The target is a STAS domain-containing protein from Archaea.

Target sequence: MVKRILLSQEFGNNIFTRRTISAFFEKINSRKEAEIMLDFKSVDFISRSCADEYLKQKEESSKKIVERNMSQEICSMFNAVQSQYEKKGFTVSFVNCINNNKKIPA

Starting binder, a nanobody numbered sequentially along its chain: EVQLVESGGGQVETGGSLRLSCQASGSTFSILPMAWFRQRPGKEREFVATIKMRSGKITYGSSVKGRFTISRDNAKSTVYLQMNSLKPEDTAVYYCYAKQPGSVSWGQGTQVTVSS

Modelled complex:
């Protein structure tokens, strides 16, 4: 079972408060679904601190997290933060931007 | 590849208790995100409980909160689910789950049957 969540409904168009990211993951981690699709439609901005918190929370979550509809600006921020995790030697679940805006499977 | 073996299932009366165990083996990672899910008759598999590998923070599904307790013994590579005040609606196959980079692993499941 896959649950789709529109992040603009959770955060609005701009994500800049780290604590709101951690609180959001607490809510989704208690959901019954094993897989969560996070939809970034209409999300224009994420701060570096929030992108960092997002990746930490995703790595520790028992949910399979799949991202969709990220803008190029959002993808660029995640790519910048993800390179730092690689340097630390952590095996993490990365946000995949390559197929983000192409085909969305039904 | 991580292998997960559940044990501790069985039949119990309403109000009874059971303790499930899940032992992990074959991992090159000493710490993985692990959880319990269950599949009730005619339903999709659903989340029951998890314990975060570093912080130890615990999350429960709403239907089991207050009745079930998850714990972990890192020395034995084992996660436990203590199930108290069992109800007929808790009848299900209980699955251990581990998340790995790029994949997930499921145990084969252990049957729990709660009779009225």
């Amino acid at each position: 079972m896959v649950k789709r969540i529109l992040l603009s409904q959770e955060f609005g168009n701009n994500i800049f408060t780290r604590r709101t990211i951690s609180a959001f993951f607490e809510k989704i981690n208690s959901r019954k679904e094993a897989e969560i699709m996070l939809d970034f439609k209409s999300v224009d901005f994420i701060s570096r601190s929030c992108a960092d918190e997002y990746l930490k929370q995703k790595e520790e979550s028992s949910k399979k997290i799949v991202e969709r509809n990220m803008s190029q600006e959002i993808c660029s921020m995640f790519n910048a933060v993800q390179s730092q995790y690689e340097k630390k030697g952590f095996t993490v679940s990365f946000v995949n931007c390559i197929n983000n805006n192409k085909k969305i499977p039904a | 590849e991580v292998q997960l073996v559940e044990s501790g299932g069985g039949q119990v009366e309403t109000g009874g208790s059971l303790r499930l165990s899940c032992q992990a083996s074959g991992s090159t990672f000493s710490i993985l995100p692990m959880a319990w899910f269950r599949q009730r008759p005619g339903k999709e598999r659903e989340f029951v409980a998890t314990i975060k590998m570093r912080s130890g923070k615990i999350t429960y599904g709403s239907s089991v909160k207050g009745r079930f307790t998850i714990s972990r013994d890192n020395a034995k590579s084992t996660v436990y689910l203590q199930m108290n005040s069992l109800k007929p609606e808790d009848t299900a196959v209980y699955y251990c789950y581990a998340k790995q980079p790029g994949s997930v692993s499921w145990g084969q499941g252990t049957q729990v049957t709660v009779s009225s």

None of these binders has been made or tested; all structures and binding effects are predictions.

Carrying T50R, the binder is predicted to form a weaker interaction with the target than the starting design does. Thr50, in the binder's CDR2 loop, rests against target Ser62, whereas the mutant has no reliable bound position. Arginine is long and charged, and probably cannot fit where a small threonine sits.

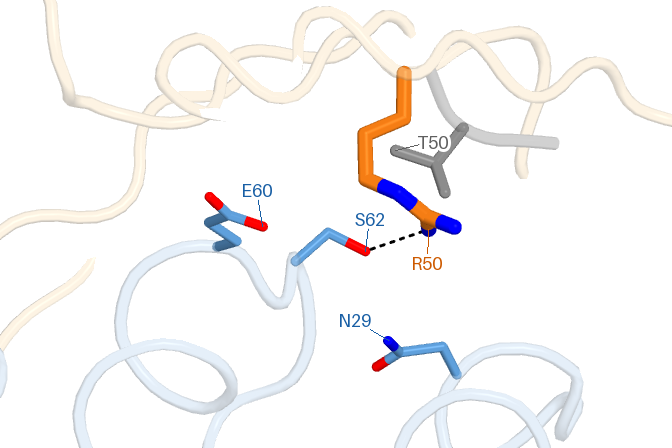
T50R beside target Asn29, Glu60 and Ser62, with the old side chain in gray, the new one in orange and target residues in blue. These views use one predicted model apiece and draw its polar contacts as dashes; the discussion ignores those that don't recur across predictions.

It seems from the prediction that R54L, placed in the starting design, is unfavorable to binding. Arg54 in CDR2 forms a salt bridge with target Glu60 and lies against target Phe90. Leucine offers a nonpolar surface but no charge, and losing the salt bridge may be why the mutant's placement becomes uncertain.

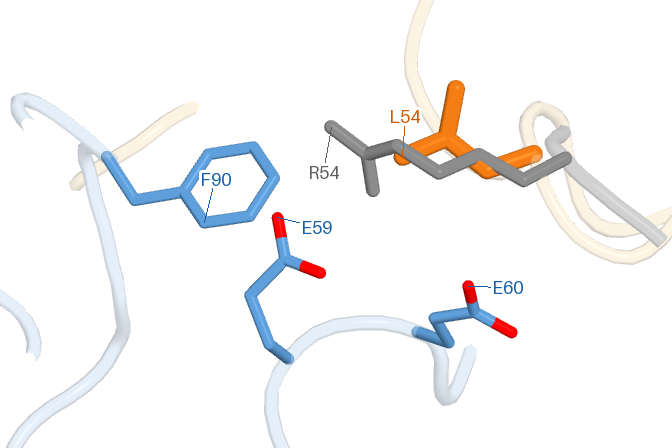
R54L overlaid on the earlier design's pose, near target Glu59, Glu60 and Phe90.

The binder bearing T59R is expected to engage the target less tightly than the starting design does. Thr59 in CDR2 sits against target Asn29 and Ser30, both in a helix. With arginine, no clear binding mode emerges, which suggests that this close approach leaves little room for a long side chain.

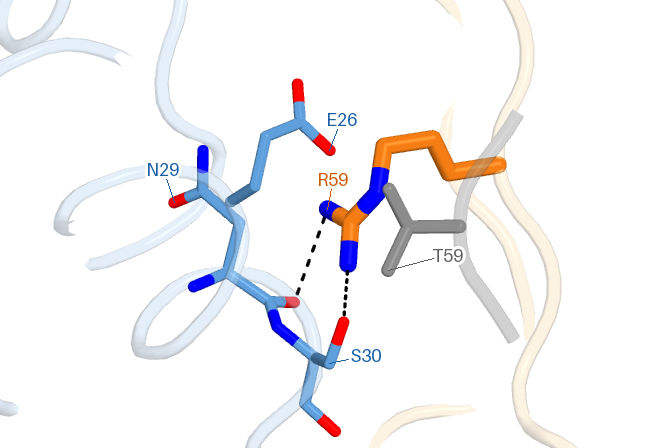
T59R with target Glu26, Asn29 and Ser30.

Assessed for binding to the target, the A35P mutant is computed to bind less strongly than the starting design. Ala35 in CDR1 only grazes target Ser62, yet the mutant cannot be placed with confidence. Proline restricts the backbone and removes an amide hydrogen, so it may disturb the nanobody's own structure.

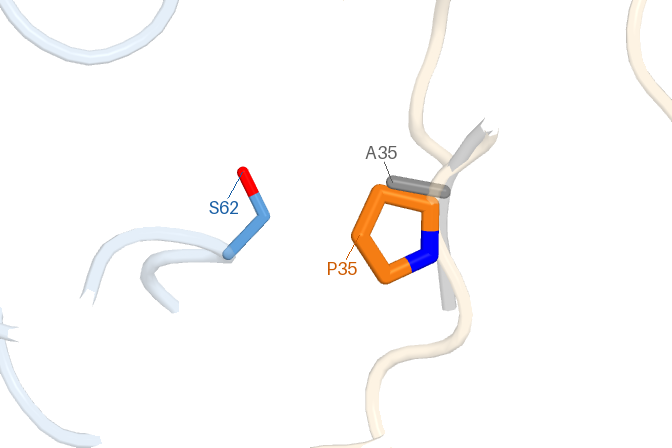
A35P with target Ser62.

R54I, applied to the starting design, yields a looser predicted binder. Like leucine, isoleucine cannot reproduce the salt bridge from binder Arg54 to target Glu60, and the complex is again poorly defined. Branching closer to the backbone does not appear to make up for the missing charge.

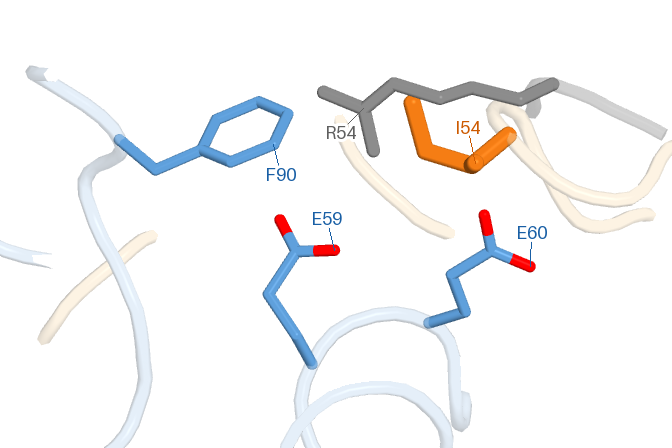
R54I overlaid on the earlier design's pose, near target Glu59, Glu60 and Phe90.

With R54F, predicted affinity is diminished versus the starting design. An aromatic ring could in principle stack on target Phe90, which binder Arg54 touches, but no dependable arrangement appears. Three different hydrophobic replacements all do worse, pointing to arginine's polar interaction with target Glu60 as the useful feature.

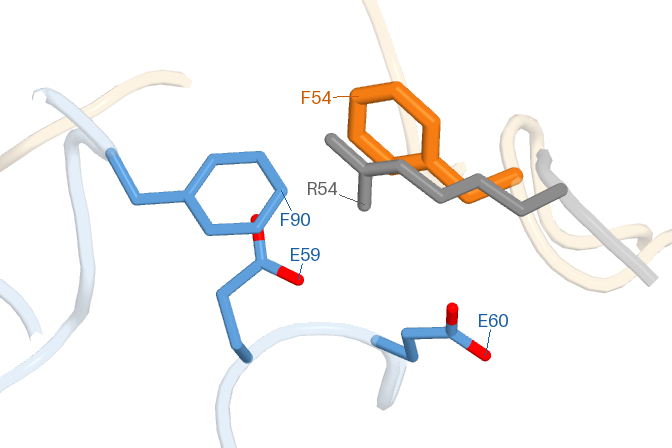
R54F overlaid on the earlier design's pose, near target Glu59, Glu60 and Phe90.

Carrying K57Y, the binder forms a weaker modelled interaction than the starting design. Lys57 in CDR2 makes a salt bridge with Glu26 on a target helix. Neutral tyrosine cannot supply that charge pairing, a plausible reason why the mutant finds no convincing position.

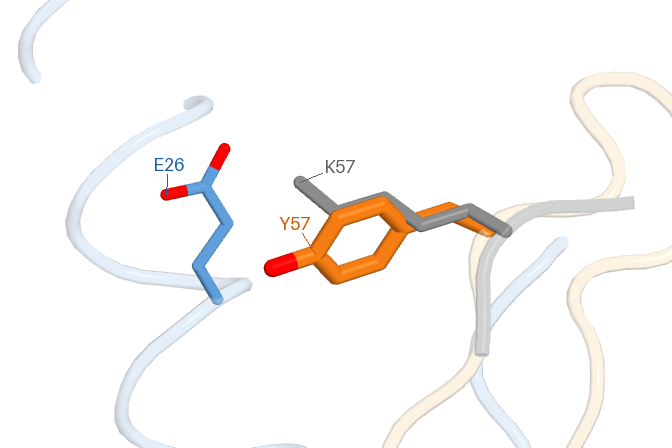
K57Y with target Glu26.

T50P, placed in the starting design, is predicted to be unfavorable to binding. The contact between binder Thr50 and target Ser62 gives way to an uncertain complex. Proline is compact, so excess length cannot explain both mutations here. The site probably wants a small polar side chain on an undistorted backbone.

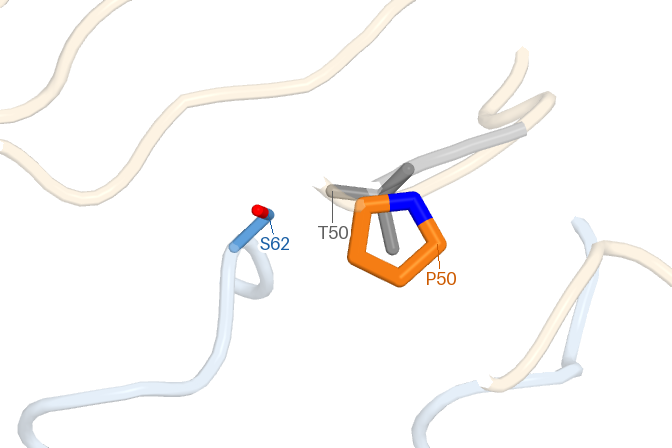
T50P with target Ser62.

The binder bearing M53Y is predicted to engage the target more tightly than the starting design does. Met53 in CDR2 merely brushes target Glu59, while tyrosine hydrogen-bonds to that residue and lies against target Glu60. A ring tipped with a hydroxyl seems well suited to this acidic patch, offering both a broad surface and a hydrogen-bond donor. Nearby, binder Lys52 gains a hydrogen bond to target Gln57, and binder Arg54 and Ser55 gain backbone hydrogen bonds to target Glu60, although binder Pro101 loses contact with target Thr91. M53Y is carried forward.

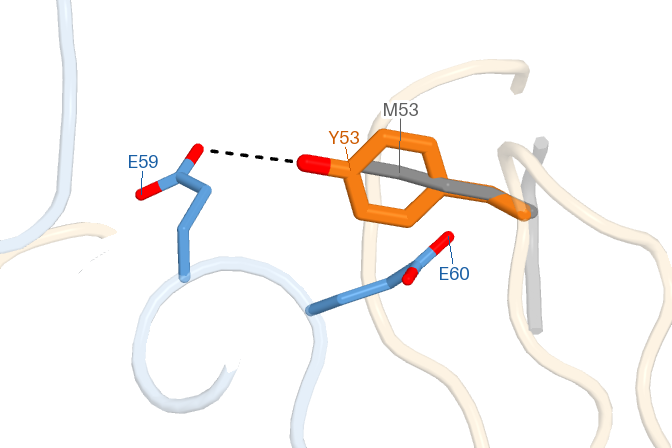
M53Y with target Glu59 and Glu60.

The S55G mutant is computed to bind far less strongly than the best design so far. Ser55 in CDR2 hydrogen-bonds to target Glu60 through its backbone, which glycine could also do, yet the mutant has no trustworthy placement. Glycine's flexibility may loosen the loop that presents this bond.

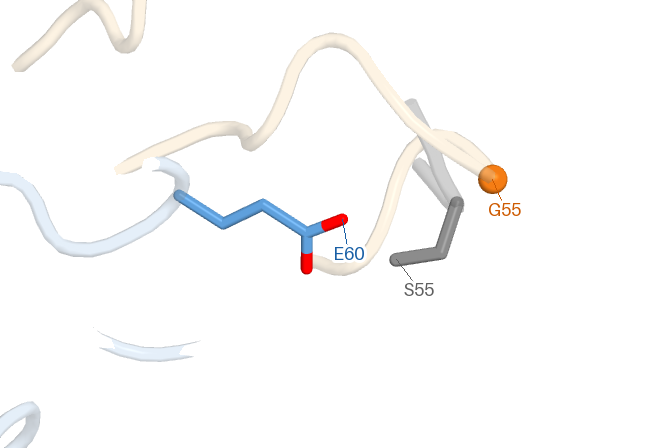
S55G with target Glu60.

M34T, applied to the best design so far, yields a much looser predicted binder. Met34 in CDR1 has no consistent contact with the target, and the mutant's binding mode is unresolved, so contacts do not explain the loss. Methionine may support the loop from within.

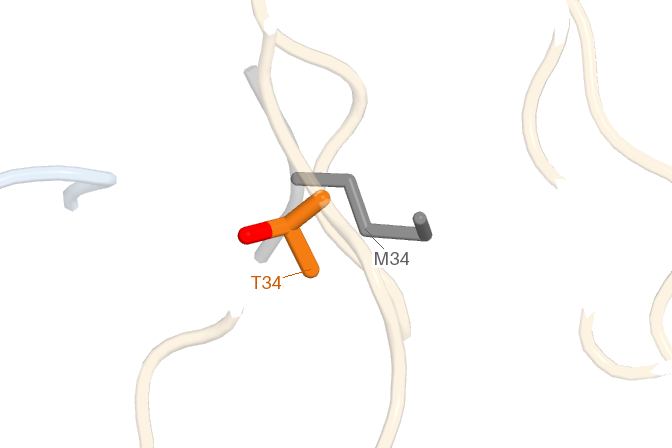
M34T, with no target residue close enough to be drawn.

With I58T, predicted affinity improves over the best design so far. Neither isoleucine nor threonine at this CDR2 position touches the target steadily, but binder Tyr53 gains a backbone hydrogen bond to target Glu60. The benefit is presumably indirect, perhaps through a small adjustment of the loop. I58T is kept alongside M53Y.

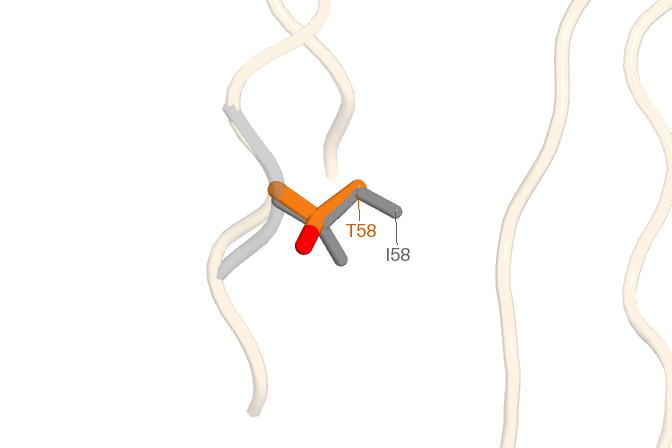
I58T, with no target residue near enough to show.

Carrying P33L, the binder forms a stronger modelled interaction than the best design so far. Pro33 in CDR1 only skims the target from Glu59 to Ser62, whereas leucine settles against Glu60, Ser61 and Ser62, apparently filling space that proline leaves open. The binder also shifts: its Leu32 meets target Glu59, its Phe37 meets target Ser62, and its Glu44 hydrogen-bonds to the backbone of target Met1. In exchange, it loses the packing of Phe47 against target Arg31 and of Lys52 against target Glu60, along with the new backbone bond from its Tyr53. P33L joins the retained mutations.

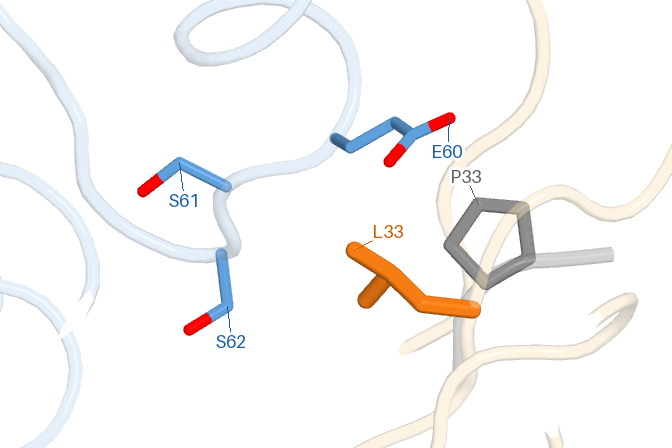
P33L with target Glu60, Ser61 and Ser62, the old binder overlaid on the new pose.

It seems from the prediction that P101L, placed in the best design so far, is unfavorable to binding. By this stage Pro101 in CDR3 again rests on target Thr91, while leucine makes only glancing contact with that residue and target Glu59. Proline's rigid ring may hold this loop in a shape that fits, so the exchange that helps in CDR1 does not transfer here.

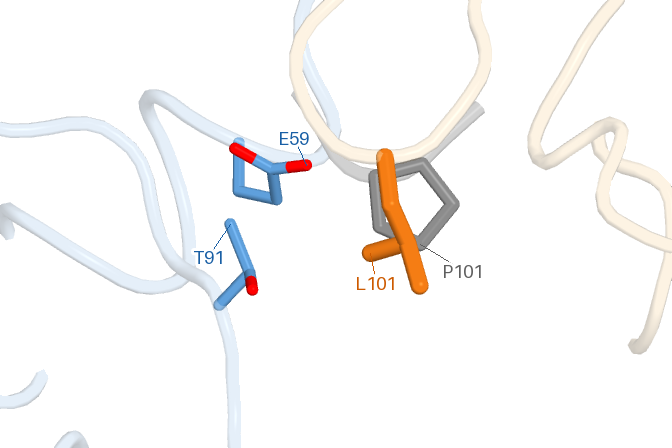
P101L with target Glu59 and Thr91.

The binder bearing K52I is expected to engage the target more tightly than the best design so far does. Lys52 in CDR2 now forms a salt bridge with target Glu60, and isoleucine replaces it with packing against the same residue. Glutamate has nonpolar carbons as well as a charged tip, and a compact side chain may cover them at less cost in lost water and mobility than lysine pays. K52I is carried forward.

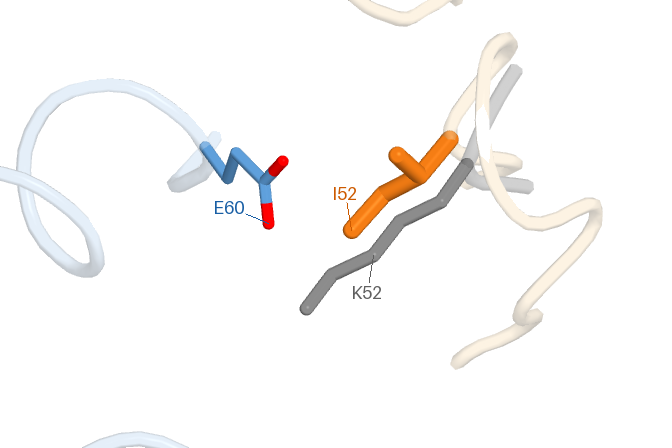
K52I with target Glu60.

The I52Y mutant is computed to bind far less strongly than the best design so far. Tyrosine keeps the packing of binder Ile52 against target Glu60 and adds a hydrogen bond to that residue's backbone, so the contacts do not account for the result. The larger ring may crowd the site or strain the loop.

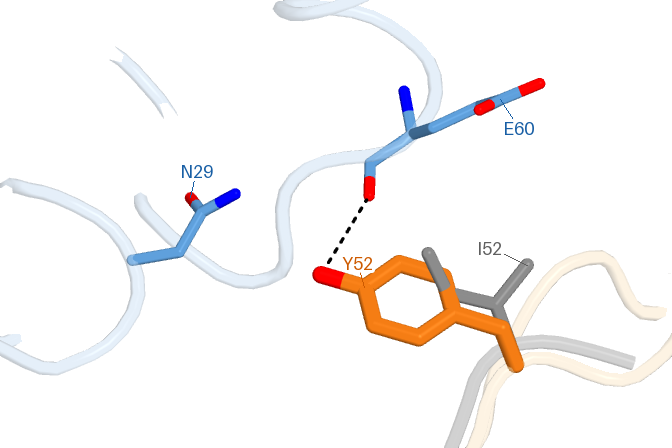
I52Y with target Asn29 and Glu60.

The best design overall combines P33L, K52I, M53Y and I58T. It is predicted to bind far better than the starting design, with a confidently modelled interface.

Final sequence: EVQLVESGGGQVETGGSLRLSCQASGSTFSILLMAWFRQRPGKEREFVATIIYRSGKTTYGSSVKGRFTISRDNAKSTVYLQMNSLKPEDTAVYYCYAKQPGSVSWGQGTQVTVSS

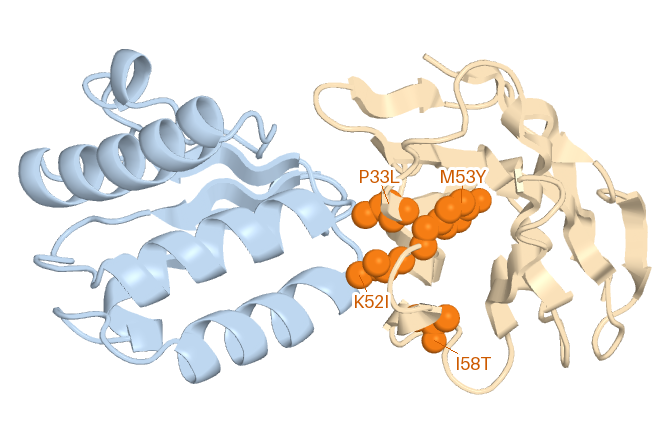
The whole final complex, with the target in pale blue, the binder in pale orange and side chains that differ from the start as orange spheres.

The predictions favor a binder that closely covers the target from Lys58 to Ser62, where a helix runs into a loop. Medium-sized aliphatic side chains, binder Leu32, Leu33 and Ile52, provide packing there. Binder Thr50 hydrogen-bonds to target Ser62, while binder Tyr97 and Lys99 bond to the backbone of this stretch. Around it, binder Lys57 supplies a positive charge for target Glu26, the small binder Thr59 fits against target Asn29 and Ser30, and binder Pro101 rests on target Thr91. The nanobody framework contributes too, with aromatic Phe37 and Phe47 against target Ala34 and Lys32, respectively, and Glu44 at target Met1.

The predictions also favor keeping binder Met34, Tyr53, Arg54, Ser55 and Thr58, although none is among the final design's main contacts. They disfavor arginine at binder positions 50 and 59, proline at 35 and 50, hydrophobic replacements at 54, tyrosine at 57 and leucine at 101. The largest predicted losses come from threonine at 34, tyrosine at 52 and glycine at 55.